# Substitutions in a minibinder against the phosphodiesterase CpdA

A phenylalanine on a loop of the target meets two helices of a 93-residue minibinder, with leucines nearby and a more polar patch of glutamine and histidines alongside. The target is the 3',5'-cyclic adenosine monophosphate phosphodiesterase CpdA from *Shewanella*. All structures here are modeled, and the effects on binding are estimates that no experiment has tested.

Target sequence: MLKEAISYSLEEKASVRIVQVTDPHLFADPSSQLLGVNTAKSLESVLNAIKTGDFPADLMLATGDISQDYSGESYHSFVRSIAPLDLPCHYLPGNHDDPRVMSLHMQGAKIFGQRRILAGNWQIIMLDSTVRGKPGGHMSDSEIEIIKSAVADQPERHVLLVMHHNPILVKCRWLDQHCMDNGSDFIEQVAQIPQVKGLLWGHVHQELDEEHQGMHGIIHLMSTPSTCIQFKPLSSYFALDALQPGYRQLELKSDGSMITNVHRVLGDKFFPDRNARGY

Starting binder: VREMKENLREVAGLDQFESKREAVKVLKGFFQFYYEQMGGDLEMAIEVLILIFEDLPDSEETVERLERALERAEEDPEEASEEVMRVLNEALQ

Structure prediction before any mutation:
Amino acid sequence: MLKEAISYSLEEKASVRIVQVTDPHLFADPSSQLLGVNTAKSLESVLNAIKTGDFPADLMLATGDISQDYSGESYHSFVRSIAPLDLPCHYLPGNHDDPRVMSLHMQGAKIFGQRRILAGNWQIIMLDSTVRGKPGGHMSDSEIEIIKSAVADQPERHVLLVMHHNPILVKCRWLDQHCMDNGSDFIEQVAQIPQVKGLLWGHVHQELDEEHQGMHGIIHLMSTPSTCIQFKPLSSYFALDALQPGYRQLELKSDGSMITNVHRVLGDKFFPDRNARGY
Amino acid sequence: VREMKENLREVAGLDQFESKREAVKVLKGFFQFYYEQMGGDLEMAIEVLILIFEDLPDSEETVERLERALERAEEDPEEASEEVMRVLNEALQ
């Protein structure tokens, strides 16, 4: 069945400018920390970098793991934090989101859970790669049918596919056990769709920019750093990276090409409050 | 295991804390994220906790409880993980 779309009145020849934030892992308590990082404060730093930058974004993508503790208040905190940007925000679930709790609490005049975005000469498709009760992902046949029906409805538009789980291995053995478990088959299927120009995900807390040579040309493969903690690339064991939080900019051009960059907060890594008494 | 311990000490700043309480907050977050959320290896998670607590003051009983949880981890992972969380929560009090 064809999913509902949110349409933006951009010129067909205009670029679509996107900011992506991912994996903020917020708590109900804004003072809470994940592995030494106050996730609310680190998200605010990333949002400040977006707000004070000179990239005229048309919309924001939030690519999952918004909540660390499954709380409705963590989602309310996210919505409040992004409100000053005054950008439409489109979200999808990650492995740490409860889709029902997320949909109930991700609410606001500019907060959208719809699966399809029509902007300029593009269609952006927000996919659900989650598997209930598992940290890893899977791209179901029903999600693939959503892609096919959306493409058939808008055959002249270029397509960006957006999901939480990585469809390729990142060569971190501990993390790769939680990839999209049919990622190779998924890529092969979507590469047969000439409109598909890019795949964008979160989950891995790493910057990745790769190209897949498909039968209809290049498909960009992109992952984005978390707004809080980062994972060390190419590690056989669980390891954090000392890189700052960040976000991704995408300029989707009318001819189907794109420009994309990751930006990181300046300064030092976030640390716990050192005013706690130590004895 | 030793590599994970050293990475946590370096990147999460465990060596920079003068407070045991702040270190334990990081360790609780590590266990919850690595094991509970990401499905990491329970025995490895407990071993990392043991190695770090061995370097913390006044932690002999904590280490002993974690060692007993480790011994039971293969046989009864749910009970072992519940004991680990009890130990971590008590260390925060």

That phenylalanine is target F238, contacted by binder M4, F30 and Y34. Binder helix 1 follows target Y237 to L240, while helix 2 runs from target L35 toward Q68, H96 and H178. Each design modifies the parent, meaning the best design so far. Below, residues belong to the binder unless marked as the target's.

## Design 1: A12V+Q16E+D55E

A12 in helix 1 grazes target L35 and L240, while Q16 in a loop and D55 in helix 3 make no lasting contact. Predicted affinity is essentially unchanged, and the parent stays. V12 reaches target P272, E16 forms a salt bridge with target R274, and E55 remains off the interface. Exposed salt bridges often barely repay the cost of shedding water, which may apply here.

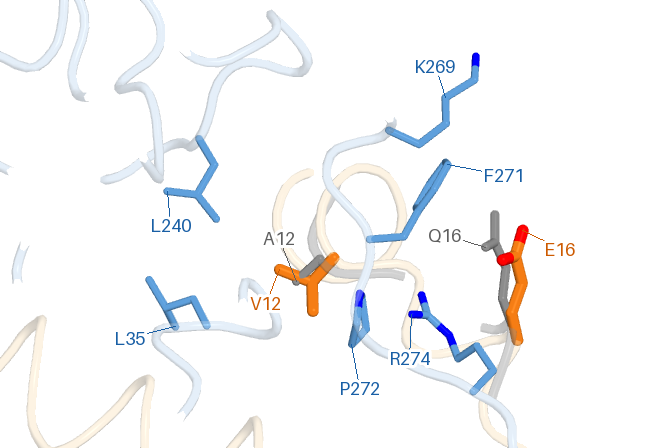
A12V and Q16E near target L35, P272 and R274, with old side chains gray, new ones orange and target residues blue. Dashes in these pictures mark polar contacts in a single prediction; the discussion ignores those that don't recur across predictions.

## Design 2: M38P+S81A

M38 in helix 2 rests against target H178 and hydrogen-bonds to it through its own backbone; S81 in helix 5 has no steady partner. Predicted affinity decreases sharply, and the model cannot place the binder reliably. Proline lacks an amide hydrogen and restricts the backbone, so it may distort this part of the helix.

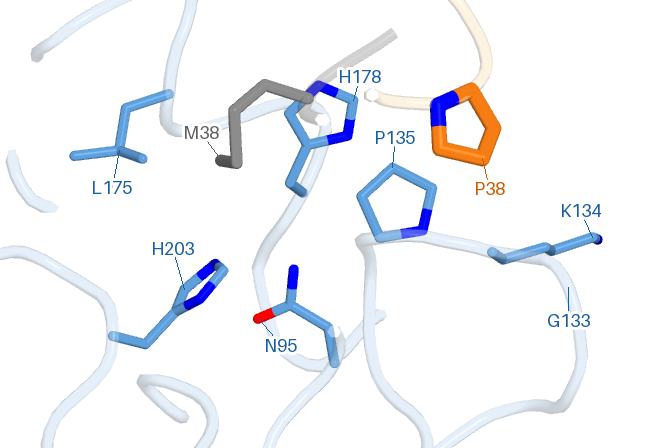
M38P, overlaid on the parent's pose, near target P135, H178 and H203.

## Design 3: E3D+L8Q+F30G

In helix 1, E3 touches target Y237, and L8 brushes target L35, F238 and L240. F30 in helix 2 lies against target L35 and F238. This is a much poorer predicted binder, with no dependable bound structure. Glycine removes an aromatic surface and favors helices poorly, a plausible cause, though the other substitutions may contribute.

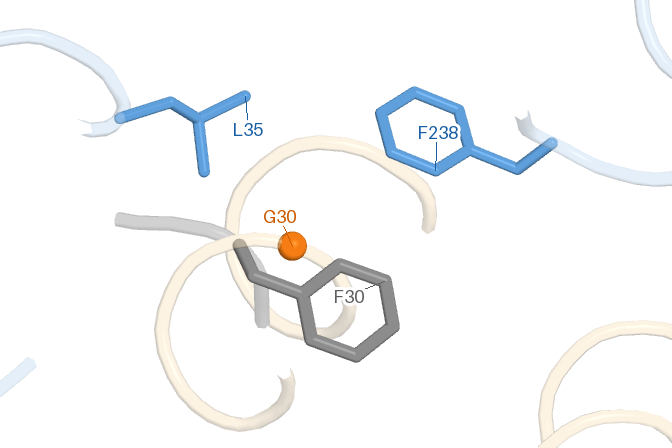
F30G beside target L35 and F238.

## Design 4: N7I+A12L+Y34F

N7 in helix 1 contacts target A239 and hydrogen-bonds to the backbone of target L240. A12 skims target L35 and L240, and Y34 in helix 2 meets target F238. A large decrease in predicted affinity follows, and the binding mode becomes uncertain. Isoleucine cannot replace the asparagine's hydrogen bond, which may matter more than the added hydrophobic surface.

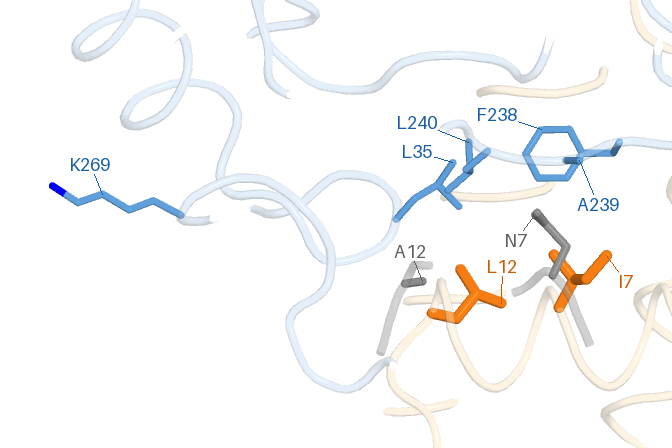
A12L and N7I near target L35, A239 and L240.

## Design 5: F17S+V26L+F33E

Loop residue F17 has no stable target contact. In helix 2, V26 touches target L35, and F33 nestles among target L34, L35, I229, F231 and F238. The design is a far poorer predicted binder and has no convincing placement. The likeliest reason is F33E, which would put a charge in hydrophobic surroundings, although it is not tested alone.

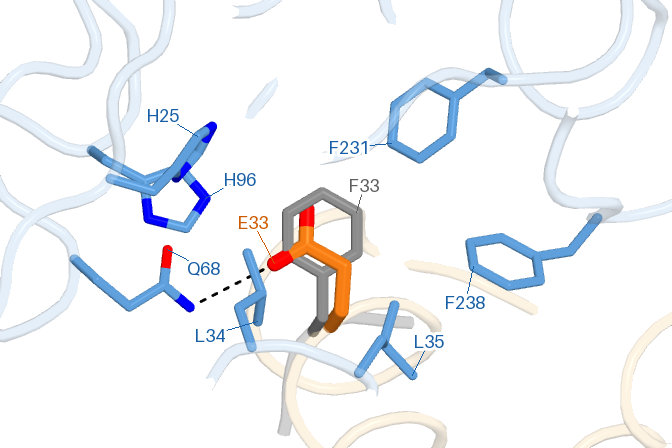
F33E among target L34, L35, F231 and F238.

## Design 6: V1A+A12V+S81A

V1 at the N terminus and S81 sit outside the interface, and A12 lightly touches target L35 and L240. Predicted affinity increases, making this the new parent. V12 lies against target L35 and P272, while both new alanines stay clear. Packing is lost between F33 and target L35, and between M38 and target H178. The larger valine may help, but it brings no net gain with different companions in design 1, so the credit is unresolved.

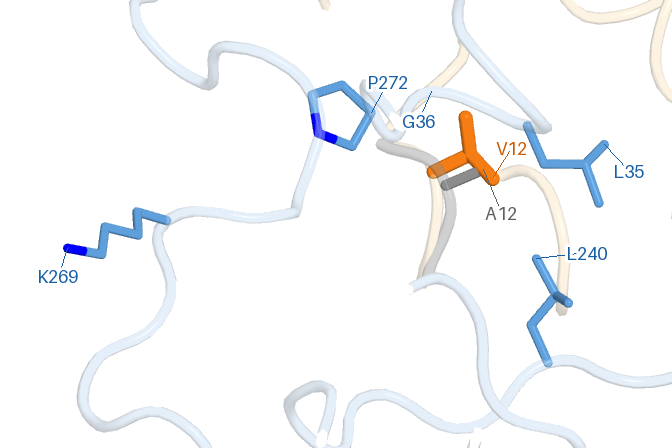
A12V near target L35, L240 and P272.

## Design 7: V12A+G29S+F31Y

V12 contacts target L35 and P272. In helix 2, G29 only grazes target L35, and F31 has no regular partner. The result is a better predicted binder and becomes the parent. S29 hydrogen-bonds to the backbone of target L35, and F33 regains that leucine, though Q37 loses a hydrogen bond to target H96. A12 returns to glancing contacts, and Y31 makes no steady one. The serine hydroxyl plausibly anchors helix 2 to the target loop, but its effect is not isolated.

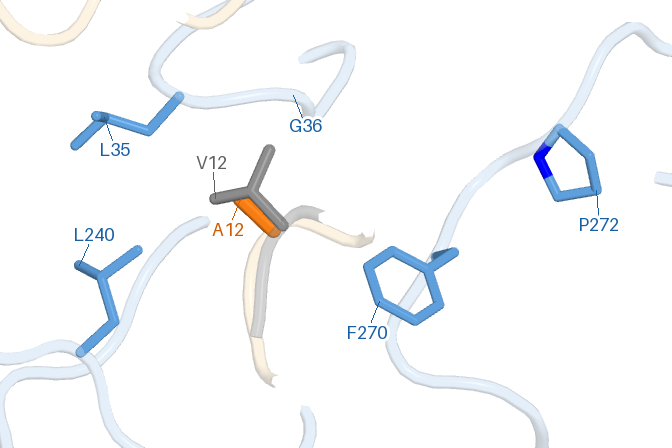
V12A near target L35, L240 and P272.

## Design 8: N7D+E18M

N7 touches target A239 and bonds to the target L240 backbone; loop residue E18 is off the interface. Predicted affinity decreases greatly. D7 keeps the packing but loses the hydrogen bond, and M18 adds no contact. Aspartate matches asparagine in shape but is charged and cannot donate a hydrogen bond, suggesting that this site needs the amide.

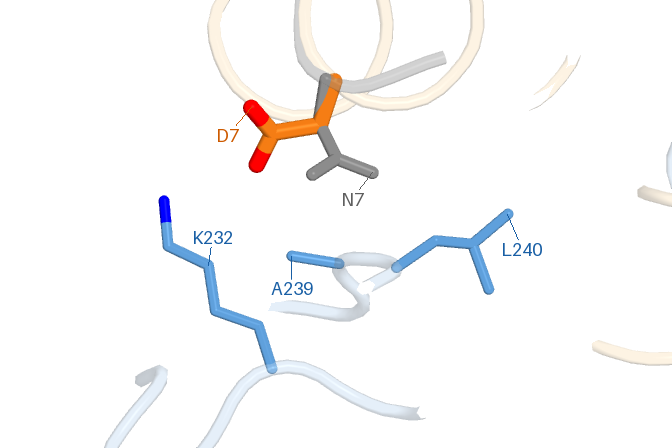
N7D beside target K232, A239 and L240.

## Design 9: F30V+Q37N

F30 spans target L35 and F238. Farther along helix 2, Q37 hydrogen-bonds to target Q68 and leans on target H96. This design is a poorer predicted binder. N37 preserves both interactions, whereas V30 keeps only target L35. The decrease probably reflects valine being too short to reach target F238.

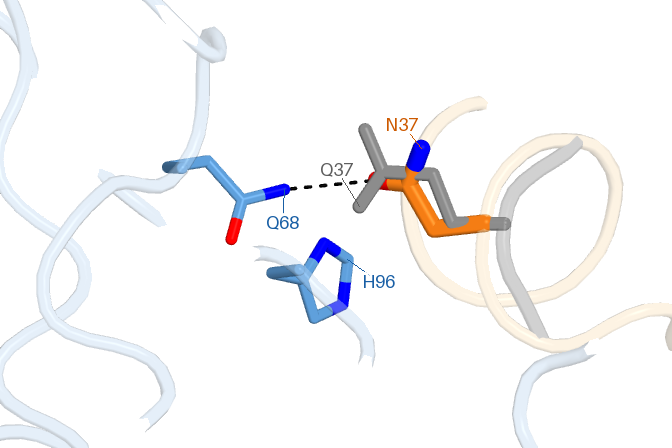
Q37N beside target Q68 and H96.

## Design 10: M4V+N7P+S29A

M4 in helix 1 covers target Y237 and F238, while N7 and S29 bond to the backbone at target L240 and L35, respectively. Predicted affinity decreases steeply, leaving no trustworthy model of the complex. Neither side-chain hydrogen bond can survive, proline may kink helix 1, and valine has less reach than methionine. Any of these could contribute.

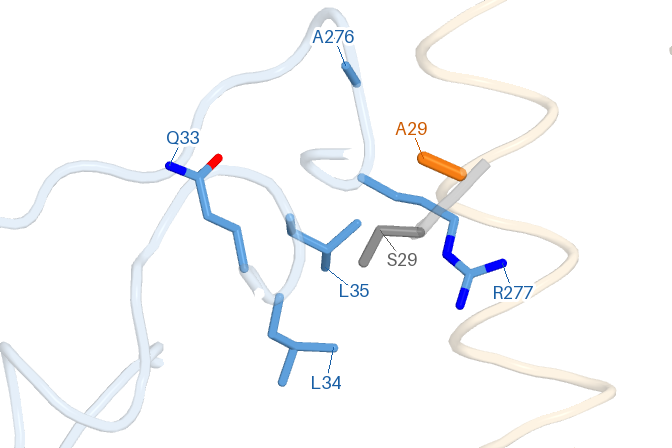
S29A near target Q33, L34 and L35.

## Design 11: G13F+S29M

G13, in the loop after helix 1, has no lasting contact, and S29 bonds to the target L35 backbone. A much poorer predicted binder results, with its position unresolved. Methionine lacks the hydroxyl and may crowd the target loop; replacing glycine could also strain the binder's own turn.

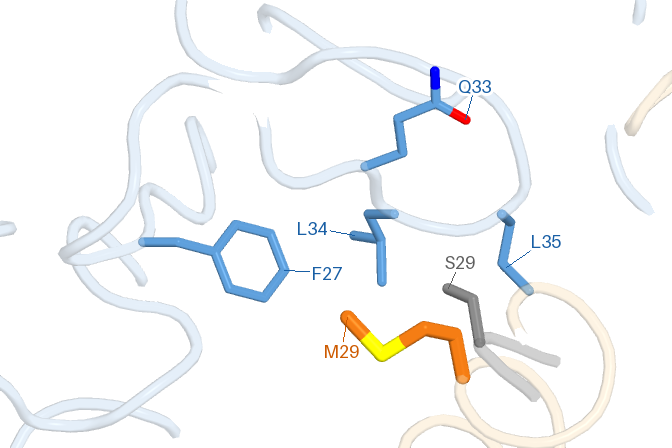
S29M near target F27, Q33, L34 and L35.

## Design 12: V11D+E18Q+M38Y

V11 in helix 1 sits against target L240 and A242, E18 has no steady partner, and M38 engages target H178. Predicted affinity decreases by a wide margin. Y38 retains the packing and backbone hydrogen bond and also reaches target H203, while Q18 stays clear. D11 still contacts target L240, and a charge against that leucine may cost more than any benefit from tyrosine.

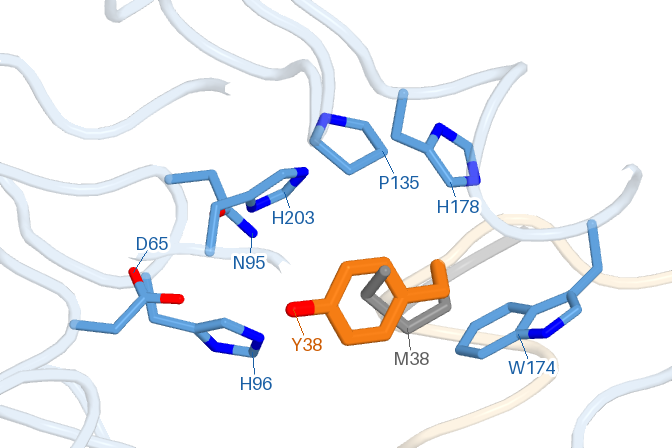
M38Y near target H96, W174, H178 and H203.

## Design 13: F30L+F33I

Both phenylalanines contact target L35 and F238, and F33 also meets target L34 and F231. The design is a far poorer predicted binder, and no reliable arrangement emerges. Both replacements are hydrophobic, so the size or flat shape of at least one ring seems to matter.

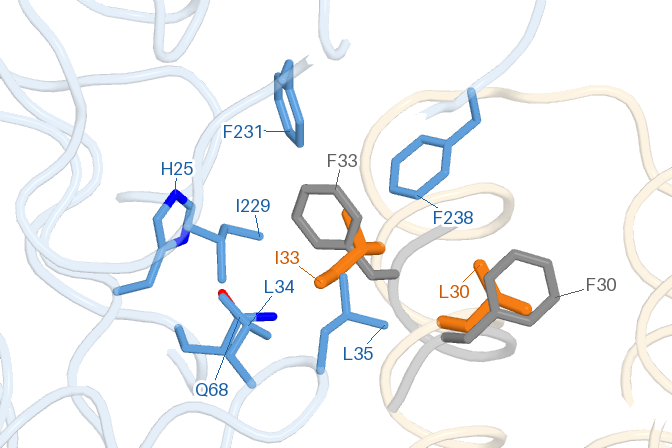
F33I and F30L among target L34, L35, F231 and F238.

## Design 14: E3V+A12E+F30Y

E3 rests on target Y237, A12 brushes target L35 and L240, and F30 contacts target L35 and F238. Predicted affinity decreases strongly. V3 keeps target Y237, E12 presses against target L240, and Y30 retains only target F238. The new carboxylate and hydroxyl may both suit these nonpolar surroundings poorly.

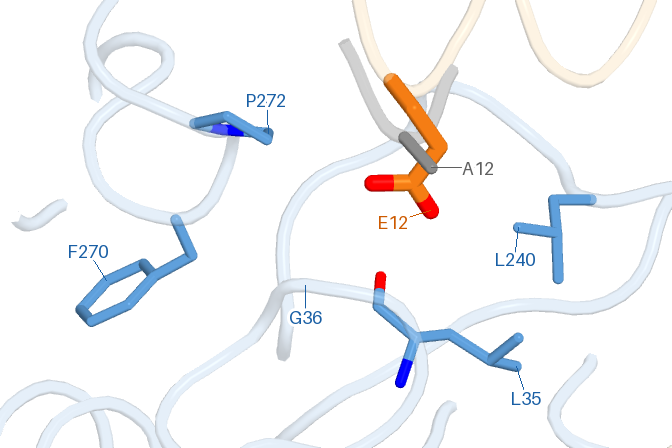
A12E near target L35, L240 and P272.

## Design 15: F33Y+Y34R

F33 sits among target L34, L35, F231 and F238, and Y34 also touches target F238. This is a much poorer predicted binder, without a credible bound structure. A hydroxyl at position 33 might be buried with no partner, and arginine removes a ring from beside target F238. The two effects cannot be separated.

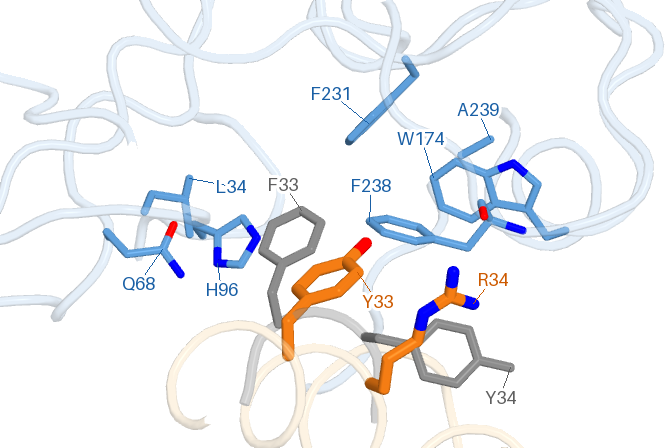
F33Y and Y34R, overlaid on the parent's pose, near target L34, F231 and F238.

## Design 16: F17M+A23V

Neither F17 in the loop nor A23 in helix 2 contacts the target consistently. Predicted affinity increases, and both substitutions are kept. The new side chains also stay off the interface, but V26 recovers its original contact with target L35. A shift in the binder's own packing is possible, though the contacts do not establish a cause.

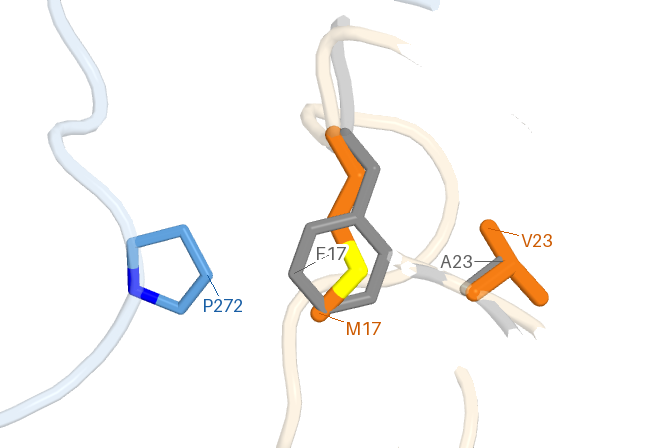
F17M and A23V, shown with target P272.

## The resulting binder

Design 16 is the best overall and a far better predicted binder than the start. It carries V1A+F17M+A23V+G29S+F31Y+S81A, and its interface is modeled with confidence. Of the changed residues, only S29 steadily contacts the target.

Final binder: AREMKENLREVAGLDQMESKREVVKVLKSFYQFYYEQMGGDLEMAIEVLILIFEDLPDSEETVERLERALERAEEDPEEAAEEVMRVLNEALQ

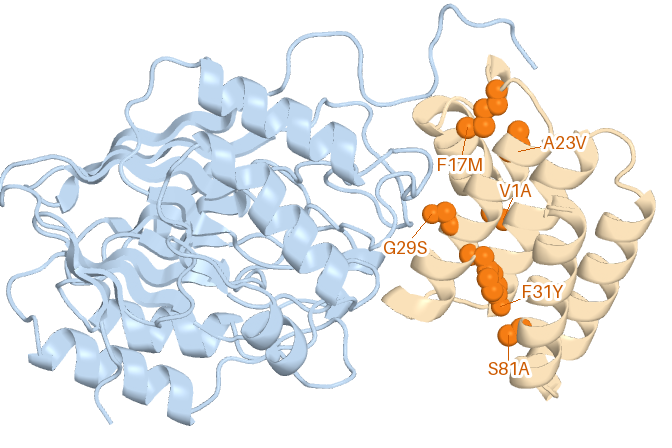
The final complex, with the target pale blue, the binder pale orange and side chains that differ from the start as orange spheres.

## What this target wants from a binder

The predictions favor an aromatic face on helix 2: F33 among target L34, L35, F231 and F238, with F30 and Y34 against target F238. Nonpolar V26 and small, polar S29 engage the side chain and backbone of target L35, respectively. At the polar patch, the Q37 amide bonds to target Q68, and the M38 backbone to target H178.

On helix 1, they favor E3 and M4 against target Y237, a neutral amide at position 7 for the target L240 backbone, and small nonpolar residues at 11 and 12.

They disfavor designs with acidic residues at 7, 11, 12 or 33, proline in the contact helices, bulk at 29, or replacements for the phenylalanines at 30 and 33. Because these substitutions all come in combinations, each preference remains an inference.